User: What chemical problem does this site on a Staphylococcus bacteriophage protein pose for an antibody Fv?

The target sequence is: MQTLERHDIKKLEGYIKNIKHYRKELRFRGYELLENHDPENIGSSKSNIPGNPIERETLKKFSDKKYNALDNIVSSVDKLLDNVSDETFEIMKLKYWNEDGEEYTWDDIADEFFISRRTLGRRRDKWLMMLADYMAYY

The starting design is: VH: QVQLVQSGAEVKKPGSSVKVSCKASGYILKINISHWVRQAPGQGLEWIGVIIILFDDTAYNQKFKGRATITADKSTSTAYMELSSLRSEDTAVYYCAREVPAGDGPSDKVLVWGQGTLVTVSS VL: QIQLTQSPSSLSASVGDRVTITCSASSSVSYIYWYQQKPGKAPKAWIYKTSNLVSGVPSRFSGSGSGTDYTLTISSLQPEDFATYYCQQELHGILTFGGGTKVEIK

A model of the two together, with the target as the first chain:
């Protein structure tokens, strides 16, 4: 069984912390592959373009390594969030997506949820291993 | 299972606005992705837009950009769609739909639909 | 934007007939979803990711296809299959629907 090294933990946490950015990039990357040269004209002018520019952009999208990597990240994080407990989800919101601009330490979170720092560390390792499995990270 | 209940039918005058609500009950995915789709009488389905409720992140069909506004209330699990500057061709049934799991894969999702809200625009 | 063209727009068939509905994409797509809609009702998810039946859908339904050409097949049409069927593609949150195929029972 694979275990997570420190750099793997940082990388996997980065996917979770920055999921809003990856989802925006996935959405924009999909548009770039389907749409033409002028993103401000998306929708109306592209529907009138003859030939195969849409077909070419669709084929590029599905073979595009960046698009496929973004889709794997976004889809795997979504699955993770649906498979953690409600308490773990609240912990993750506080740690990774605190919109008040403050970054809570793991000690702060342990105090807030009345659990030991060691137990919190084991929970984090578990949800990171779940994400690694969903992504086929190894 | 997830059930979606939408607000009641509305009759509106041209140039006005309408706001349709969609409340979810039952199990809801934590990411909670809500779509809006309309269907004019005798016509097919037309996507309006989407909100990712957890992040308040929206995207719209360009046809509705500037007229449609999708919002949500996280505390009540309710999504809203407001359409402004109404015209007679906006007469349609407006559906909300939420993404739910259909299989074990990360992208195995389908839509569960609300009952629809008829919006009639007439002078 | 991808256009989905369904054929036929409507059909009439007898109970027991094999029915095939096609969905053609203007560009290659990875997956097609299918919805069943009965008059006055909301659509129901029917087939996801081209060939997977949604739980509770009868085994007489099947989906297939790749690239630009996809089909929904009913092996032996039943009276409860009277409905309009829509294909749909998703590009991560952005949905496009076909025009629909109305299935009428003779």
């Amino acid at each position: 069984m694979q275990t997570l090294e420190r750099h793997d933990i940082k990388k996997l946490e980065g996917y979770i912390k920055n999921i809003k950015h990856y989802r925006k990039e996935l959405r924009f990357r999909g548009y770039e592959l389907l749409e033409n040269h002028d993103p401000e004209n998306i929708g109306s002018s592209k529907s009138n373009i003859p030939g195969n520019p849409i077909e070419r952009e669709t084929l590029k999208k599905f073979s595009d390594k960046k698009y496929n990597a973004l889709d794997n990240i976004v889809s795997s994080v979504d699955k993770l969030l649906d498979n953690v407990s409600d308490e773990t989800f609240e912990i993750m919101k506080l740690k990774y997506w605190n919109e008040d601009g403050e970054e809570y330490t793991w000690d702060d979170i342990a105090d807030e949820f009345f659990i030991s720092r060691r137990t919190l560390g084991r929970r984090r390792d578990k949800w990171l291993m779940m994400l690694a499995d969903y992504m086929a990270y190894y | 299972q997830v059930q979606l209940v939408q607000s009641g039918a509305e009759v509106k005058k041209p140039g006005s606005s309408v706001k349709v609500s969609c409340k979810a009950s039952g199990y809801i995915l934590k990411i909670n992705i809500s779509h809006w789709v309309r269907q004019a009488p005798g016509q097919g389905l037309e996507w309006i837009g989407v909100i990712i409720i957890l992040f308040d992140d929206t995207a719209y069909n360009q046809k509705f950009k500037g007229r449609a506004t999708i919002t949500a209330d996280k505390s009540t699990s309710t999504a809203y769609m407001e359409l402004s500057s109404l015209r007679s061709e906006d007469t349609a049934v407006y559906y909300c739909a939420r993404e739910v799991p259909a299989g074990d894969g990360p992208s195995d999702k389908v839509l569960v639909w609300g009952q629809g809200t008829l919006v009639t625009v007439s002078s | 934007q991808i256009q989905l063209t369904q054929s036929p727009s409507s059909l009439s068939a007898s109970v027991g007939d094999r029915v095939t509905i096609t969905c053609s994409a203007s560009s290659s797509v990875s997956y097609i979803y299918w919805y069943q809609q009965k008059p006055g009702k909301a659509p129901k998810a029917w087939i996801y990711k081209t060939s997977n039946l949604v739980s509770g859908v009868p085994s007489r339904f099947s989906g297939s296809g790749s690239g630009t050409d996809y089909t929904l097949t009913i092996s032996s049409l039943q009276p409860e299959d009277f409905a309009t069927y829509y294909c749909q593609q998703e590009l991560h949150g952005i949905l496009t629907f076909g025009g629909g195929t109305k299935v009428e029972i003779k």

Model: The largely helical surface mixes basic, acidic and hydrophobic side chains, so a binder must cover nonpolar patches while accommodating charges of both signs. All structures and binding effects here are computed predictions, not experimental measurements. H: and L: mark the antibody's heavy and light chains, target residues have no prefix, and numbering is sequential along each chain.

User: How does H:Pro106Tyr bind compared with the start?

Model: It is predicted to bind about as well. In CDR-H3, proline rests against Ser75 and Lys79, whereas tyrosine meets Asp78, Lys79 and Asp82, hydrogen bonding to the last. The pose shifts and H:Asp104 loses its backbone hydrogen bond to Lys79, perhaps cancelling the gain. The start remains the working design.

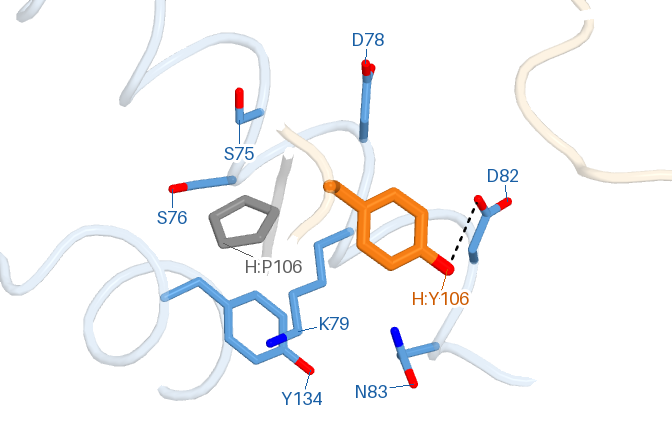
H:Pro106Tyr near Ser75, Asp78, Lys79 and Asp82, with the old side chain gray, the new one orange and target residues blue. Dashes in these pictures mark polar contacts in a single prediction; a bond that most other predictions lack is treated as absent in the text.

User: Is binding impaired by H:Ile31Lys?

Model: Not at all; predicted binding is greatly enhanced. Isoleucine in CDR-H1 lies against Asp78 and Leu81. Lysine keeps the Leu81 contact and forms a salt bridge with Asp78, so its hydrocarbon stem and charged tip seem to suit both neighbors, despite the like charge of Arg23 nearby.

The pose also shifts. H:Phe55 reaches Leu81, and H:Asp56 and H:Asp57 reach Lys20, while H:Leu29, H:Lys30 and H:Asp104 lose contacts. This mutant becomes the working design.

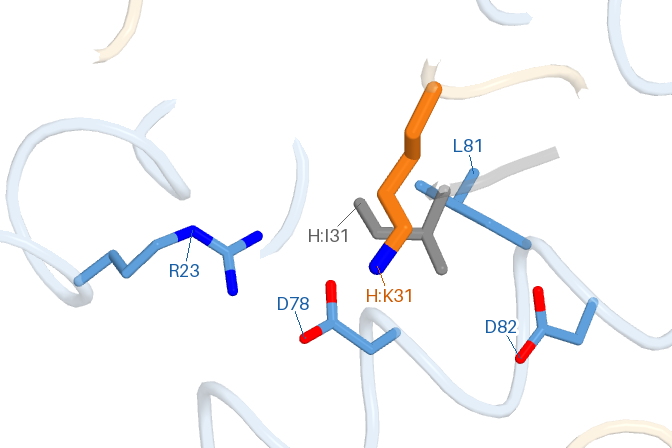
H:Ile31Lys among Arg23, Asp78, Leu81 and Asp82.

User: Does L:Leu91Phe/L:Gly93Phe make the antibody stick better?

Model: No, modelled binding stays roughly where it was. In CDR-L3, the leucine only grazes Lys61 and Tyr67, and the glycine Arg27. L:Phe91 settles against Tyr67 and L:Phe93 against Arg23 and Asp78. Among other changes, H:Lys31 gains a salt bridge to Asp82 while H:Asp57 loses one to Lys24, so gains and losses may balance. Neither mutation is kept.

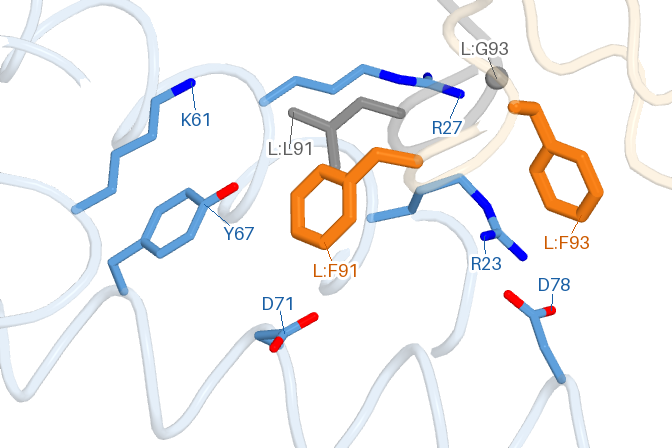
L:Leu91Phe/L:Gly93Phe with Arg23, Arg27, Lys61, Tyr67 and Asp78.

User: What happens with L:Ser28Asp?

Model: Predicted binding gets weaker, so serine stays. Either side chain at this CDR-L1 position merely brushes Thr58, and the contacts do not explain the loss.

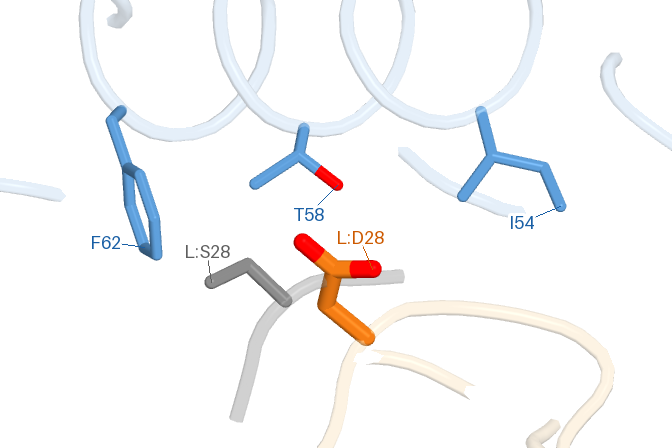
L:Ser28Asp near Ile54, Thr58 and Phe62.

User: How does H:Phe55Asn compare with the working design?

Model: It is predicted to bind far more weakly. The CDR-H2 phenylalanine nestles against Ile19, Leu81 and Trp97. The mutant has no reliable pose, but a small polar amide probably cannot replace a ring on that hydrophobic patch. Phenylalanine stays.

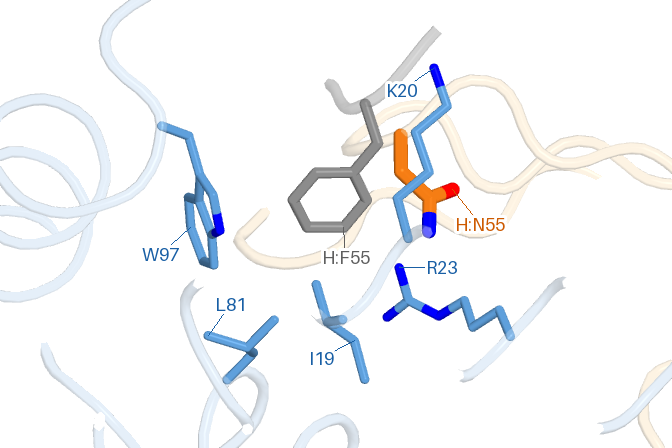
H:Phe55Asn with Ile19, Leu81 and Trp97.

User: Does H:Asp56Asn impair binding?

Model: No, computed binding is preserved. Both CDR-H2 residues hydrogen bond to Lys20 through their backbone, which may be why removing the charge matters little. Aspartate is retained.

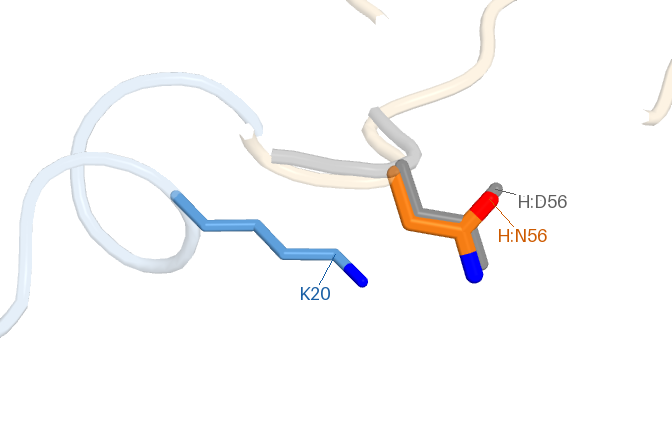
H:Asp56Asn beside Lys20.

User: Does H:Gly105Asn give a tighter hold?

Model: Yes, it improves predicted binding and joins the working design. Neither residue at this CDR-H3 position touches the target consistently, and L:His92 loses a hydrogen bond to Asp71, so the contacts leave the gain unexplained. Replacing flexible glycine might restrain the loop.

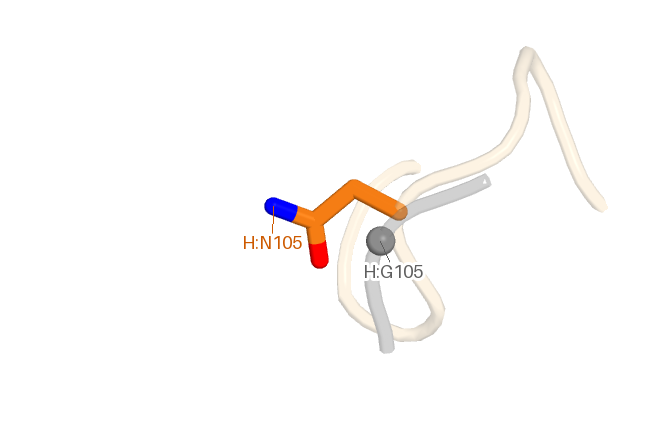
H:Gly105Asn, with no target residue close enough to draw.

User: What if we go with L:Ile94Leu?

Model: Predicted binding is roughly unchanged. Both isomers only skim Arg27 from CDR-L3, so moving the branch presumably has little to affect. Isoleucine stays.

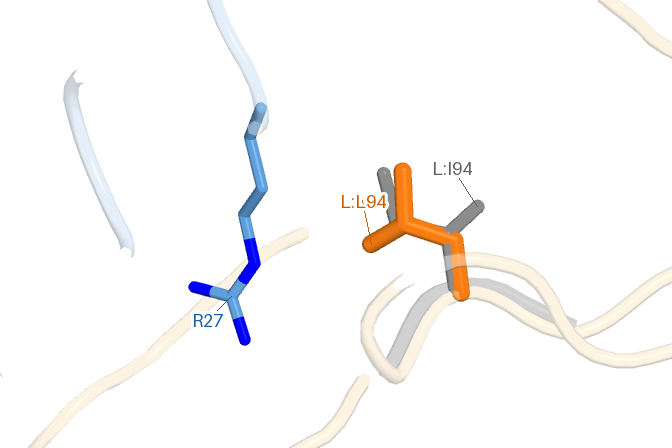
L:Ile94Leu beside Arg27.

User: Describe how the H:Pro106Ser mutant binds.

Model: It is expected to bind much as the working design does. Proline now leans on Asp82, while serine makes no lasting contact, suggesting that this packing contributes little. Proline is kept.

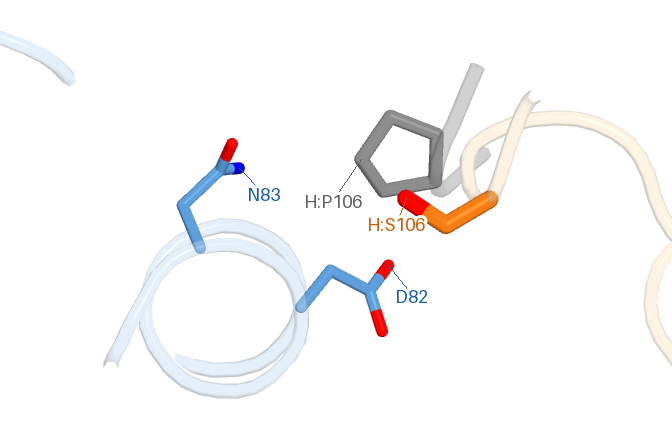
H:Pro106Ser near Asp82 and Asn83.

User: Is binding impaired by H:Phe55Lys/H:Asp57Glu?

Model: Yes, severely in the prediction, and both are set aside. The pair replaces the ring on the hydrophobic patch and lengthens a CDR-H2 aspartate that touches Lys20 and forms salt bridges with Arg23 and Arg27. The mutant cannot be placed with confidence. Losing the ring is a plausible cause, but the glutamate's effect is not isolated.

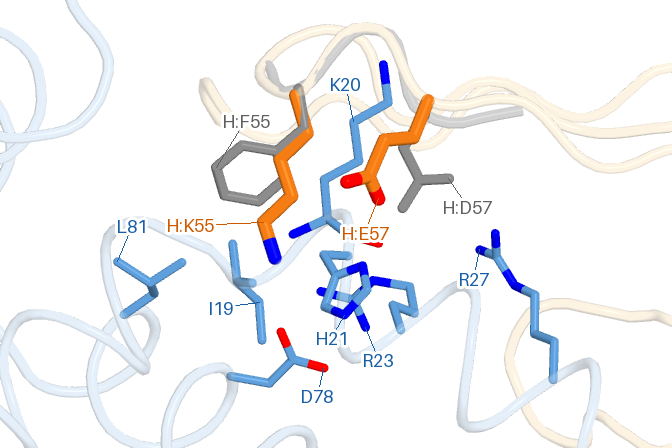
H:Phe55Lys/H:Asp57Glu laid onto the earlier design's pose, near Ile19, Lys20, Arg23, Arg27 and Leu81.

User: Does H:Lys30Ile/H:Phe55Asp stick better?

Model: No, modelled binding is far worse, and neither is kept. H:Lys30 in CDR-H1 hydrogen bonds to the backbone of Leu81 and Val84 and lies against Phe89. No dependable pose emerges, but isoleucine's side chain cannot make those bonds, and aspartate is a poor chemical match for Ile19, Leu81 and Trp97. Either could contribute.

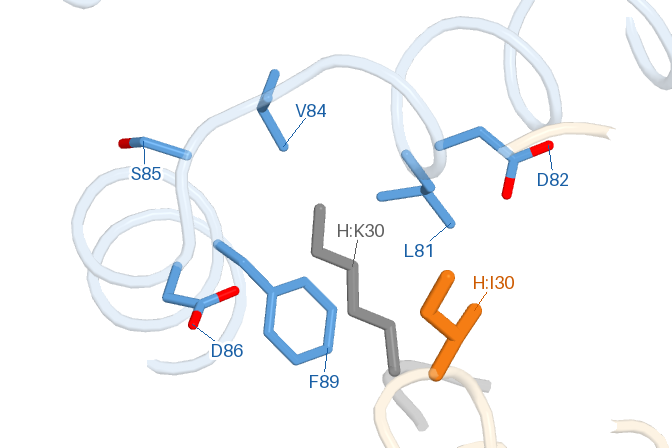
H:Lys30Ile from the double mutant, laid onto the earlier design's pose near Leu81, Val84 and Phe89.

User: What happens with H:Phe55Tyr?

Model: Binding is predicted to weaken. Tyrosine keeps Ile19 and Trp97 but trades Leu81 for Arg23. Elsewhere, H:Thr58 and H:Lys74 gain hydrogen bonds, while H:Lys109 loses its salt bridge to Asp82 and L:His92 its backbone bond to Arg27. The hydroxyl may push the ring out of its best seat. Phenylalanine stays.

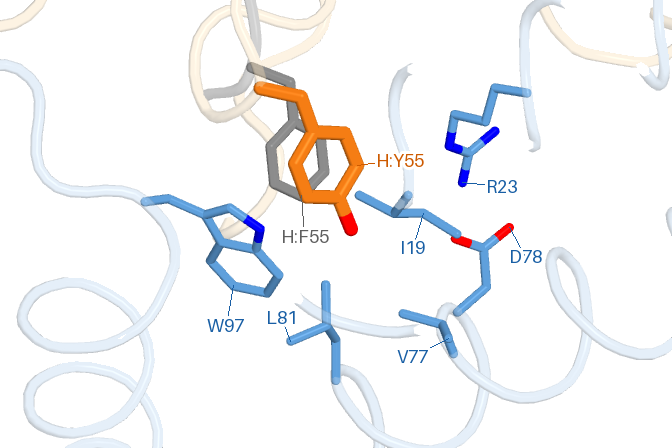
H:Phe55Tyr among Ile19, Arg23, Leu81 and Trp97.

User: How does H:Lys31Arg/L:Thr50Asn compare?

Model: It is predicted to bind more weakly and is dropped. Arginine keeps lysine's contacts, remains near Arg23 and adds a salt bridge to Asp82. Neither L:Thr50 nor its replacement in CDR-L2 steadily engages the target. These contacts do not account for the loss, and neither mutation can be blamed alone.

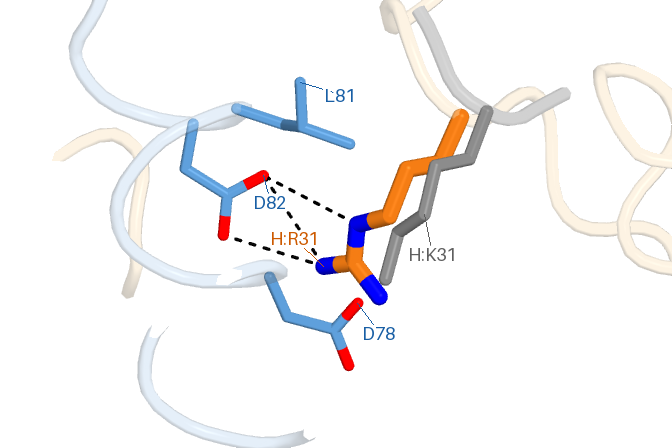
H:Lys31Arg with Asp78, Leu81 and Asp82.

User: Does H:Leu29Pro/L:Ser27Tyr impair binding?

Model: No, computed binding is enhanced, and both enter the working design. The CDR-H1 position has no stable target contact before or after. In CDR-L1, serine scarcely reaches Leu34, Ile54 and Glu57, whereas tyrosine lies against all of them and Pro39. Covering that largely nonpolar surface could explain the gain, though the proline may also contribute.

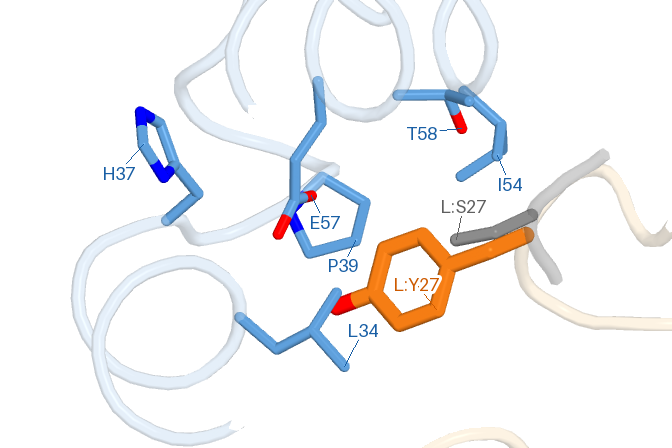
L:Ser27Tyr among Leu34, Pro39, Ile54 and Glu57.

User: Does H:Thr58Val improve the grip?

Model: No, predicted binding stays about level. This CDR-H2 position hydrogen bonds to Lys24 through its backbone, as valine also does, although L:Tyr27 loses touch with Pro39. Threonine remains.

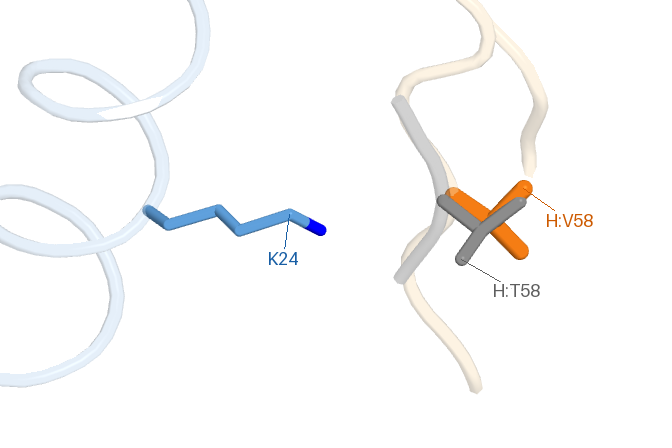
H:Thr58Val beside Lys24.

User: What happens with H:Lys30Ile alone?

Model: Modelled binding gets much weaker. Isoleucine still meets Phe89 but loses the hydrogen bonds to the Leu81 and Val84 backbone, and H:Leu54 comes away from Lys93 and Trp97. Lysine's ammonium group appears to anchor this region, and lysine stays.

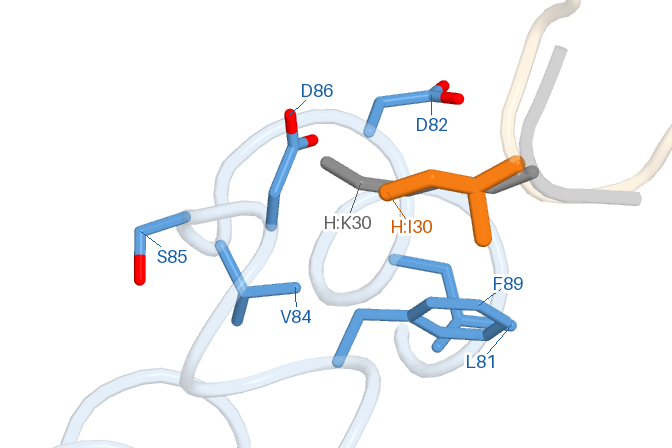
H:Lys30Ile near Leu81, Val84 and Phe89.

User: How does L:Tyr27Trp bind?

Model: It is predicted to bind about as well as the working design. Tryptophan keeps Leu34 and Glu57 and exchanges Pro39 and Ile54 for His37. Framework residue L:Thr68 picks up Ile54, while H:Leu54 loses Trp97. Either ring seems acceptable, and tyrosine is retained.

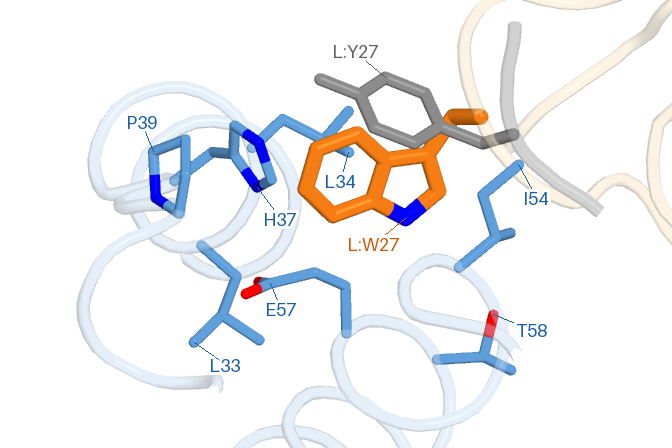
L:Tyr27Trp with Leu34, His37, Pro39, Ile54 and Glu57.

User: Which design ranks best overall?

Model: The one carrying H:Leu29Pro/H:Ile31Lys/H:Gly105Asn/L:Ser27Tyr, which is predicted to bind far better than the start and has a confidently modelled interface.

Its sequence is: VH: QVQLVQSGAEVKKPGSSVKVSCKASGYIPKKNISHWVRQAPGQGLEWIGVIIILFDDTAYNQKFKGRATITADKSTSTAYMELSSLRSEDTAVYYCAREVPAGDNPSDKVLVWGQGTLVTVSS VL: QIQLTQSPSSLSASVGDRVTITCSASYSVSYIYWYQQKPGKAPKAWIYKTSNLVSGVPSRFSGSGSGTDYTLTISSLQPEDFATYYCQQELHGILTFGGGTKVEIK

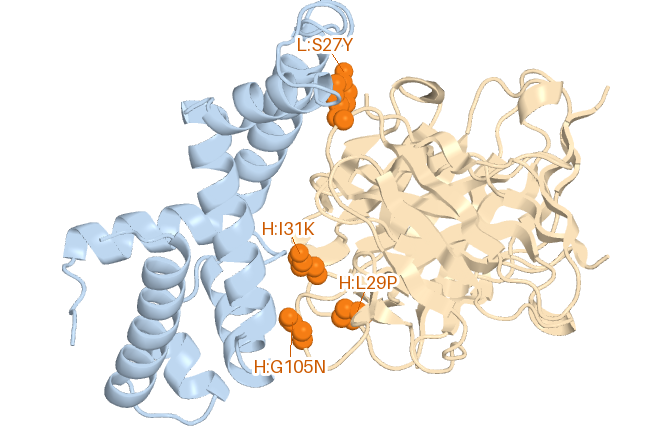
The final complex, with the target pale blue, the antibody pale orange and side chains that differ from the start as orange spheres.

User: What does this target want from a binder?

Model: The predictions favor a hydrophobic ring, H:Phe55, against Ile19, Leu81 and Trp97, together with two lysines: H:Lys30 donating hydrogen bonds to the target backbone and H:Lys31 pairing with Asp78. Around them, H:Leu54 covers Phe89, Lys93 and Trp97, H:Asp57 offers negative charge to Arg23, Lys24 and Arg27, and H:Lys74 and H:Lys109 pair with Glu99 and Asp82, respectively. They also favor an aromatic residue at L:27, seen only alongside H:Pro29, and H:Asn105, which makes no steady contact.

The predictions argue against polar or charged replacements for H:Phe55, even tyrosine, and against isoleucine at H:30 or aspartate at L:28. Extra contacts alone are a poor guide, since the added rings in CDR-H3 and CDR-L3 leave computed binding about the same.